Target, an SMI1/KNR4 family protein from an unclassified Streptomyces: MSSISRLKLVLPPPTAGGDFIDGEEVWGPGDTERPHDYKSFVAIYGGGEIDEYVAVLKPPVPGSPYGDLSLDCDHFIPHEEQVDLAAKSPGGVAPRLILFASTASGDGVYWLACGEAEEWRVVVWRRQSAYGESRWIFFDGGMIDFILSVLEGDSEPFSMVGLGEGPHEFTSWRDL

Starting binder, a 66-residue minibinder: GLSEEEIKEIMKKFFGDDEEEKKDIIVASLRMSLRYLAKKREKDPSVTDEDILDIVDFYKELYKRR

Predicted structure:
């Protein structure tokens, strides 16, 4: 079973479907600039909120006023935390980050944009963490697998325990 | 706890009533955070007024940088 098919079982998509994307230019240069699993998520769910806690960003679309995906999302990460990420990265160089989700506790969820889009992994920057612990939580997988890991209780990567055991609910920004 | 009216007052204080400002990702994020914390505090007494003030201050700082 594909990851997106598994997601639909635990997070019902909106009845009206996701966001319609008219034109490839809204994703950036070429359609390989974003992973296929993200494009599937946008088509099936659109931009919106999981349990009123995780906001998943989307390209600019009519009728969906919030949470546009932005190439310039570094403003969610203080400078000192970017220095910390570099120190934890191979070669002392921080990878390029692309924000695709955020949480109601102020956390940022990013792709590590290294290599081909289909190989991008996920990292969370936590607004709060325990004293002495890194604010960076790395996940060895793609966006849909990350969301599944959080929903299924396999990962608790956020500043707060924001998701219950279920049933989970997705709220489309088109419905706000 | 925070009511919907109190959340509206906080949002108005920092961002006004401009419909275009409501589309800003930082503004939308603060609104979501305030609604979430208000609901969570009803069931979880460990969520305090300080948690609310901290996240307001966090988003104010981000807004100043943009």
């Amino acid at each position: 079973m594909s990851s997106i098919s598994r997601l639909k079982l635990v997070l019902p998509p909106p009845t009206a479907g996701g966001d319609f994307i008219d034109g490839e230019e809204v994703w950036g240069p070429g359609d390989t600039e974003r992973p296929h699993d993200y494009k599937s998520f946008v088509a099936i769910y659109g931009g919106g909120e999981i349990d009123e806690y995780v906001a998943v960003l989307k390209p600019p679309v009519p009728g969906s006023p919030y949470g546009d995906l932005s190439l310039d999302c570094d403003h969610f990460i203080p400078h000192e935390e970017q220095v910390d990420l570099a120190a934890k990265s191979p070669g002392g160089v921080a990878p390029r980050l692309i924000l695709f989700a955020s949480t109601a506790s102020g956390d940022g969820v990013y792709w590590l944009a290294c290599g081909e889009a289909e190989e991008w992994r996920v990292v969370v920057w936590r607004r709060q963490s325990a004293y002495g612990e890194s604010r960076w939580i790395f996940f060895d997988g793609g966006m849909i697998d990350f969301i599944l890991s959080v929903l299924e209780g396999d990962s608790e990567p956020f500043s707060m325990v924001g998701l219950g055991e279920g049933p989970h609910e997705f709220t489309s920004w088109r419905d706000l | 706890g925070l009511s919907e009216e109190e959340i509206k007052e906080i949002m108005k204080k920092f961002f006004g009533d401009d419909e275009e400002e409501k589309k800003d990702i930082i503004v939308a994020s603060l609104r979501m955070s305030l609604r979430y914390l208000a609901k969570k505090r009803e069931k979880d007494p460990s969520v305090t007024d300080e948690d609310i003030l901290d996240i307001v201050d966090f988003y104010k700082e981000l807004y100043k940088r943009r």

The site spans target strands carrying E49, Y53, A55, T103 and W125, and loops carrying E52, L57, Y66, F76, A104, R127 and M160. The binder meets it mainly with helices 3 and 4. Every structure and binding outcome described here is computed, not measured. Each candidate is a set of binder edits made to the template, the best design so far, and is compared with it.

What happens when the starting binder receives K23M, D54Y and I55E?

Prediction: Binding is expected to weaken sharply. In helix 2, M23 keeps the lysine's contact with target P65 and adds target D68. In helix 4, Y54 only grazes the target, while E55 trades isoleucine's packing against target S105 and R127 for a salt bridge to R127. Nearby, binder F58 loses target G106 and W125, suggesting that the charge pair is a poor substitute for nonpolar packing.

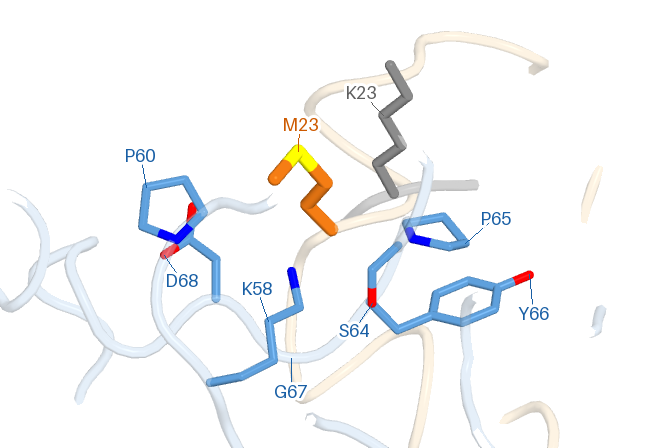
K23M near target P65 and D68, with the old side chain gray, the new one orange and target residues blue. The close-ups each come from a single predicted structure, whose polar contacts are dashed; the description keeps to bonds found in a majority of the models.

How does the binder fare with S29R, S33D and I55L?

Prediction: The complex is predicted to be greatly destabilized, and the binder cannot be placed reliably. In the template, helix 3 holds S29 near target F76 and S102, and S33 hydrogen-bonds to the backbone of target A104. Larger, charged residues may not fit there, though the change at 55 could also contribute.

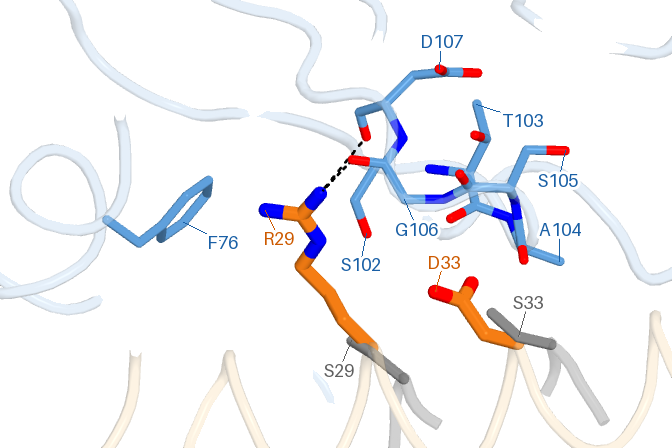
S29R and S33D beside target F76, S102 and A104.

What do K40R, I55V and F58L do?

Prediction: They are expected to hurt badly. R40 in helix 3 merely brushes target M160. V55 loses isoleucine's hold on target S105 and R127, and L58 keeps R127 but gives up the ring's contacts with target G106 and W125. The smaller side chains probably leave this patch underfilled.

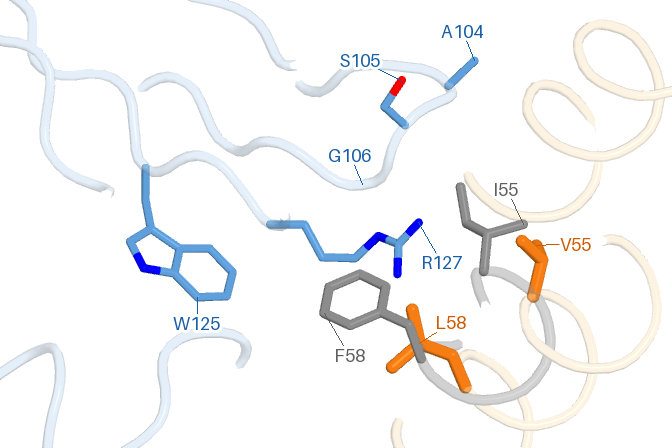
F58L and I55V facing target S105, G106, W125 and R127.

What comes of F14Y, D51T and Y63W?

Prediction: This candidate is predicted to bind more tightly, and it becomes the template. Position 14 in helix 1 and position 63 in helix 4 have no lasting target contact before or after. T51, which removes a charge from helix 4, now lightly touches target M160, and binder K40 settles against that methionine. These small changes do not clearly explain the gain.

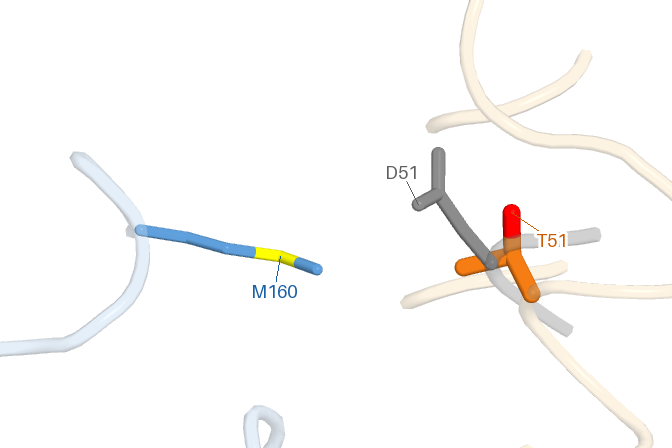
D51T near target M160.

And if the edits are R31H, M32Q and I55V?

Prediction: A large loss of binding strength is predicted. M32, in the middle of helix 3, lies across target E49, E52, Y53, V54, A55, T103 and A104, whereas Q32 retains only E49 and A104. A polar amide seems ill suited to replace the flexible, nonpolar methionine. H31 also loses arginine's contact with target Y66, V55 loses target S105, and binder K23 drops its backbone hydrogen bonds to target G67 and D68.

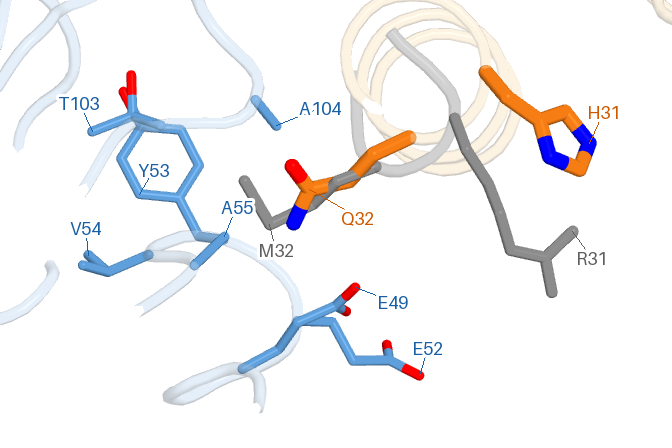
M32Q and R31H by target E49, Y53, A55 and A104.

What is the effect of R31M with R66H?

Prediction: The pair is predicted to be harmful. M31 rests against target Y66 as arginine does, but without the charge. At the binder's tail, a light touch on target H75 gives way to histidine packing against target L71. Binder R35 gains a salt bridge to target E49, but binder I25 loses target L99 and binder K23 loses target D68, which may matter more.

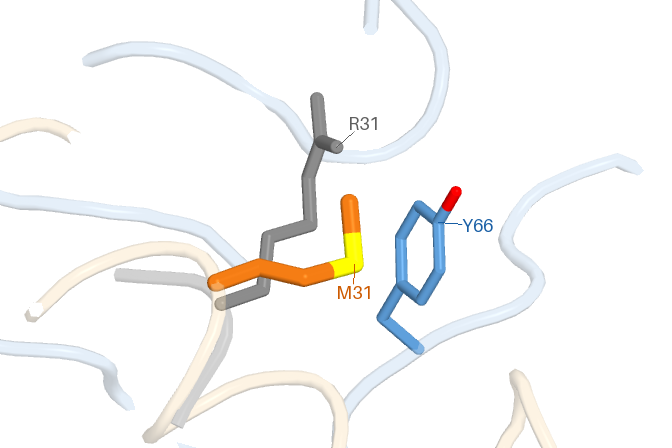
R31M beside target Y66.

How do I25V and V27Y, both early in helix 3, affect binding?

Prediction: They are predicted to strengthen it, and both enter the template. The shorter V25 keeps target L57 and L99 while letting go of target S102. Valine at 27 makes no steady contact, but tyrosine reaches target Y66, which binder K22 now meets too. This aromatic pairing plausibly outweighs the contacts lost by binder A28, Y36 and K40, although neither edit is tested alone.

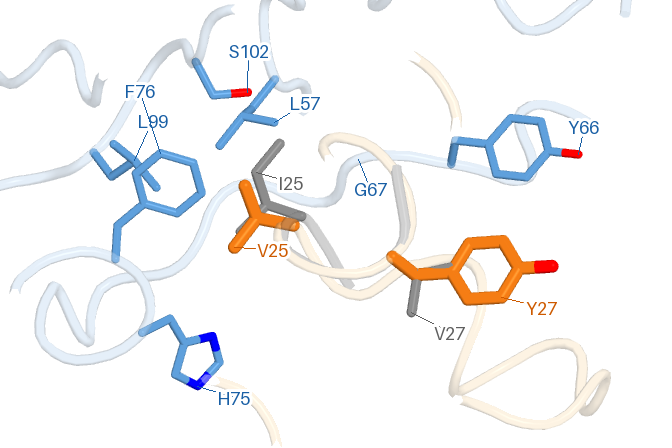
I25V and V27Y with target L57, Y66 and L99.

What follows from E19D, S33G and R66S?

Prediction: The set is predicted to be harmless but no improvement, so the template stays. D19 in helix 2 loses a glancing contact with target P65, and S66 leaves target H75. G33 gives up the hydrogen bond to target A104, while binder Y59 gains target G106. Small size at 33 may therefore count for more than the hydroxyl.

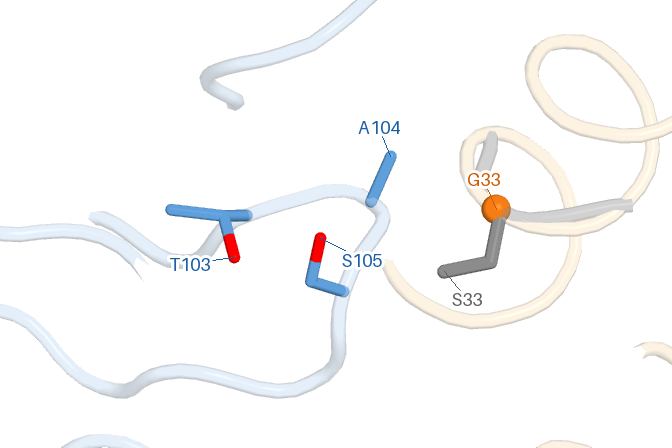
S33G next to target T103, A104 and S105.

What about V25I, Y27G and M32L?

Prediction: Weaker binding is expected. The restored I25 adds target F76, but G27 has no side chain to offer target Y66, and glycine tends to loosen a helix. L32 covers much of methionine's patch yet misses target V54 and T103, perhaps because a branched chain reaches less far. Either loss could be responsible.

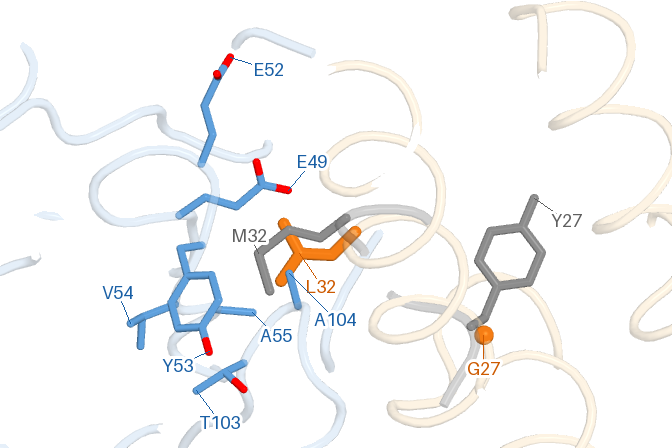
M32L and Y27G, with target Y53, V54, A55 and T103.

What do E19I, D54W and F58Y bring?

Prediction: They are predicted to destabilize the complex. I19 and W54 lose the faint contacts of the acids they replace, so their nonpolar bulk finds no partner on the target. Y58 hydrogen-bonds to the backbone of target G106 and keeps target R127, but no longer meets target W125. As with leucine at 58, losing that tryptophan contact may be costly.

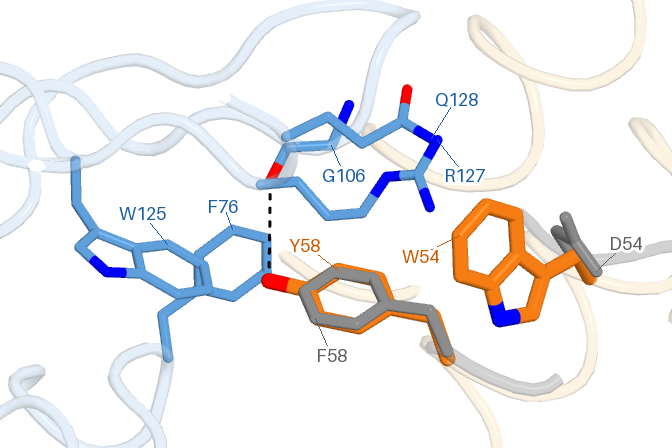
F58Y and D54W near target G106, W125 and R127.

How does helix 4 respond to D54P and Y59I?

Prediction: The candidate is predicted to bind much more weakly. P54 skims target R127 just as aspartate does, but proline lacks the backbone NH that a helix needs and may distort it. I59 loses tyrosine's ring contact with target F76 and only grazes target G106. Helix strain and lost packing are both plausible causes.

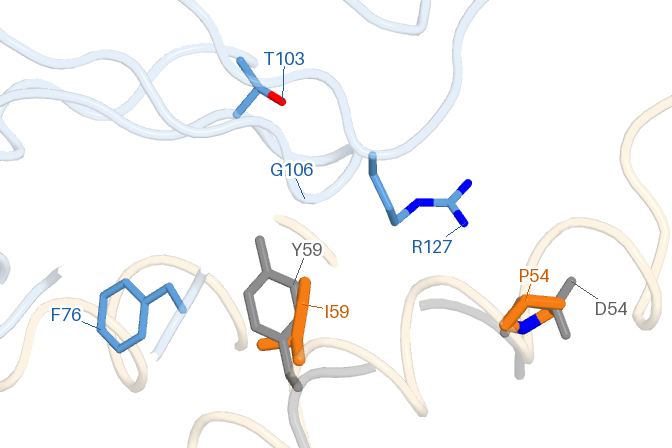
Y59I and D54P with target F76, G106 and R127.

What happens with S29H and R35K in helix 3?

Prediction: This pair is expected to hurt severely. H29 keeps serine's hydrogen bond to target S102 but loses target F76, and K35 loses arginine's slight contact with target E52. Binder K22 also leaves target Y66, and binder K23 loses its backbone bonds to target G67 and D68. Extra bulk at 29 may shift the binder, which would fit the earlier arginine candidate too.

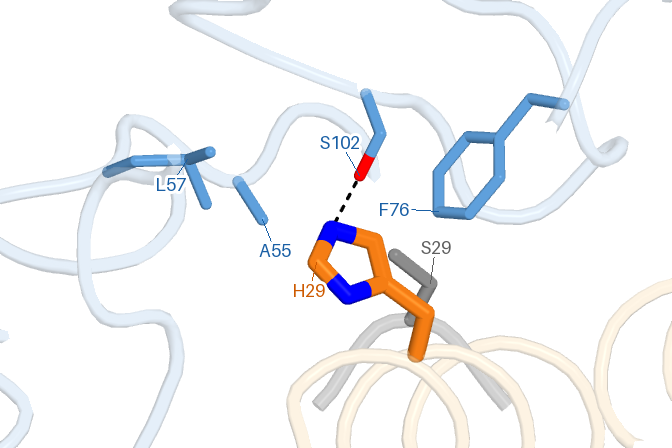
S29H among target L57, F76 and S102.

Where do K23D, S33F and R35K lead?

Prediction: Binding is predicted to weaken drastically, with no dependable bound arrangement emerging. In the template, K23 lies against target D68, which aspartate could repel. Phenylalanine probably crowds target A104, where serine and glycine both fit. The share of each edit, including R35K, is unresolved.

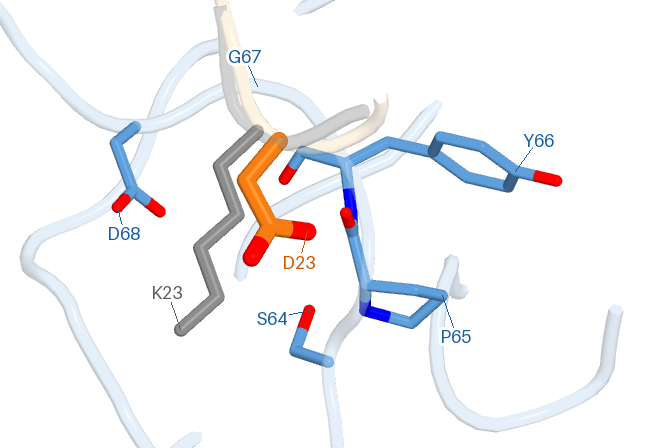
K23D laid onto the template's pose, beside target G67 and D68.

What changes with E19P, L30A and V56I?

Prediction: Together they are expected to help, and all are carried into the template. P19 gives up glutamate's fleeting contact with target P65, while position 30 in helix 3 and position 56 in helix 4 have no steady target partner in either form. Binder Y36 regains target G162. The contacts explain little, so the benefit may lie in the binder's own fold.

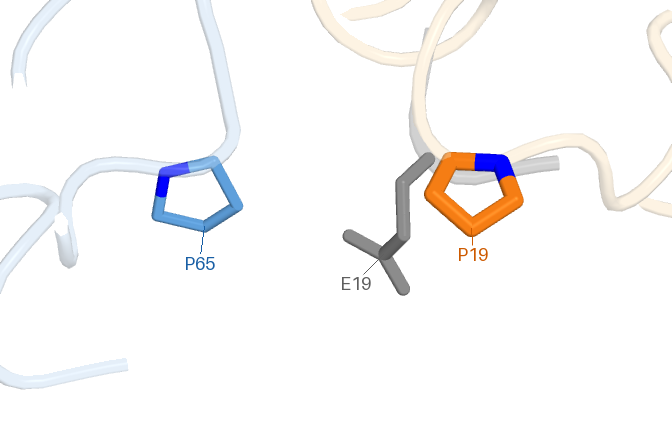
E19P near target P65.

What is the result of V25T with S33D?

Prediction: These edits are predicted to be very harmful, leaving the binder's position uncertain. In the template, V25 sits among the nonpolar target residues L57, F76 and L99, where threonine would bring a hydroxyl. D33 again puts a larger, charged group beside the backbone of target A104. Both are likely mismatches.

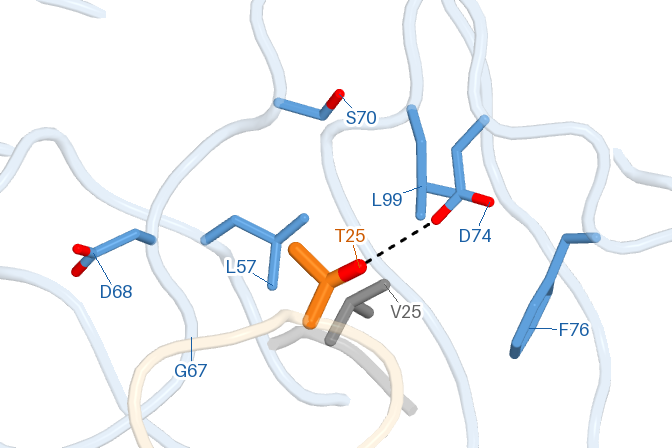
V25T facing target L57, F76 and L99.

What do Y36G and R65G do?

Prediction: Binding is expected to stay about the same, and the template is kept. G36 in helix 3 surrenders the ring's contacts with target Y53, A104 and G162, and G65 in helix 4 loses light touches on target H75 and P78. New contacts may compensate: binder R31 hydrogen-bonds to target Y66, binder L37 meets target A104, and binder K39 lies against target E52.

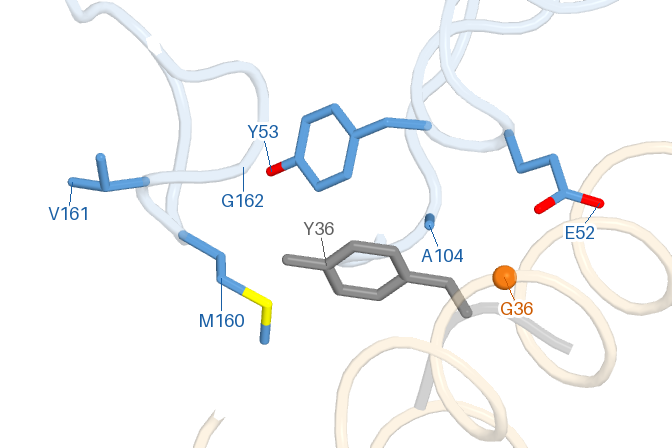
Y36G near target E52, Y53, A104 and G162.

The best design overall carries F14Y, E19P, I25V, V27Y, L30A, D51T, V56I and Y63W. It is predicted to bind far more tightly than the starting binder, and its interface is modelled with confidence.

Final binder: GLSEEEIKEIMKKYFGDDPEEKKDVIYASARMSLRYLAKKREKDPSVTDETILDIIDFYKELWKRR

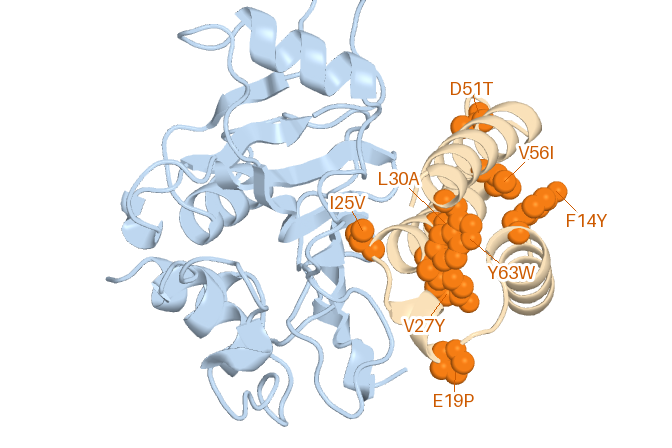
The whole final complex, with the target pale blue, the binder pale orange and side chains that differ from the start as orange spheres.

What does this target want from a binder?

Because the edits come in groups, preferences at single positions are inferences. On helix 3, the predictions favor a nonpolar residue such as valine at 25 for target L57, F76 and L99, tyrosine at 27 for target Y66, and methionine at 32 across the patch around target Y53, A55 and T103. They favor small residues close to the target: serine at 29 beside S102, and serine or glycine at 33 beside A104. In the final model, binder R31, R35 and K39 pair with the target's acidic E49 and E52, and the backbone of binder K23 bonds to target G67 and D68.

On helix 4, they favor isoleucine at 55 against target S105 and R127, phenylalanine at 58 against target W125, and tyrosine at 59 against target F76. Binder Y36, R65 and R66 appear more dispensable. The predictions argue against bulk or charge at 29 and 33, polar replacements at 25 and 32, smaller side chains at 55 and 58, and proline within helix 4.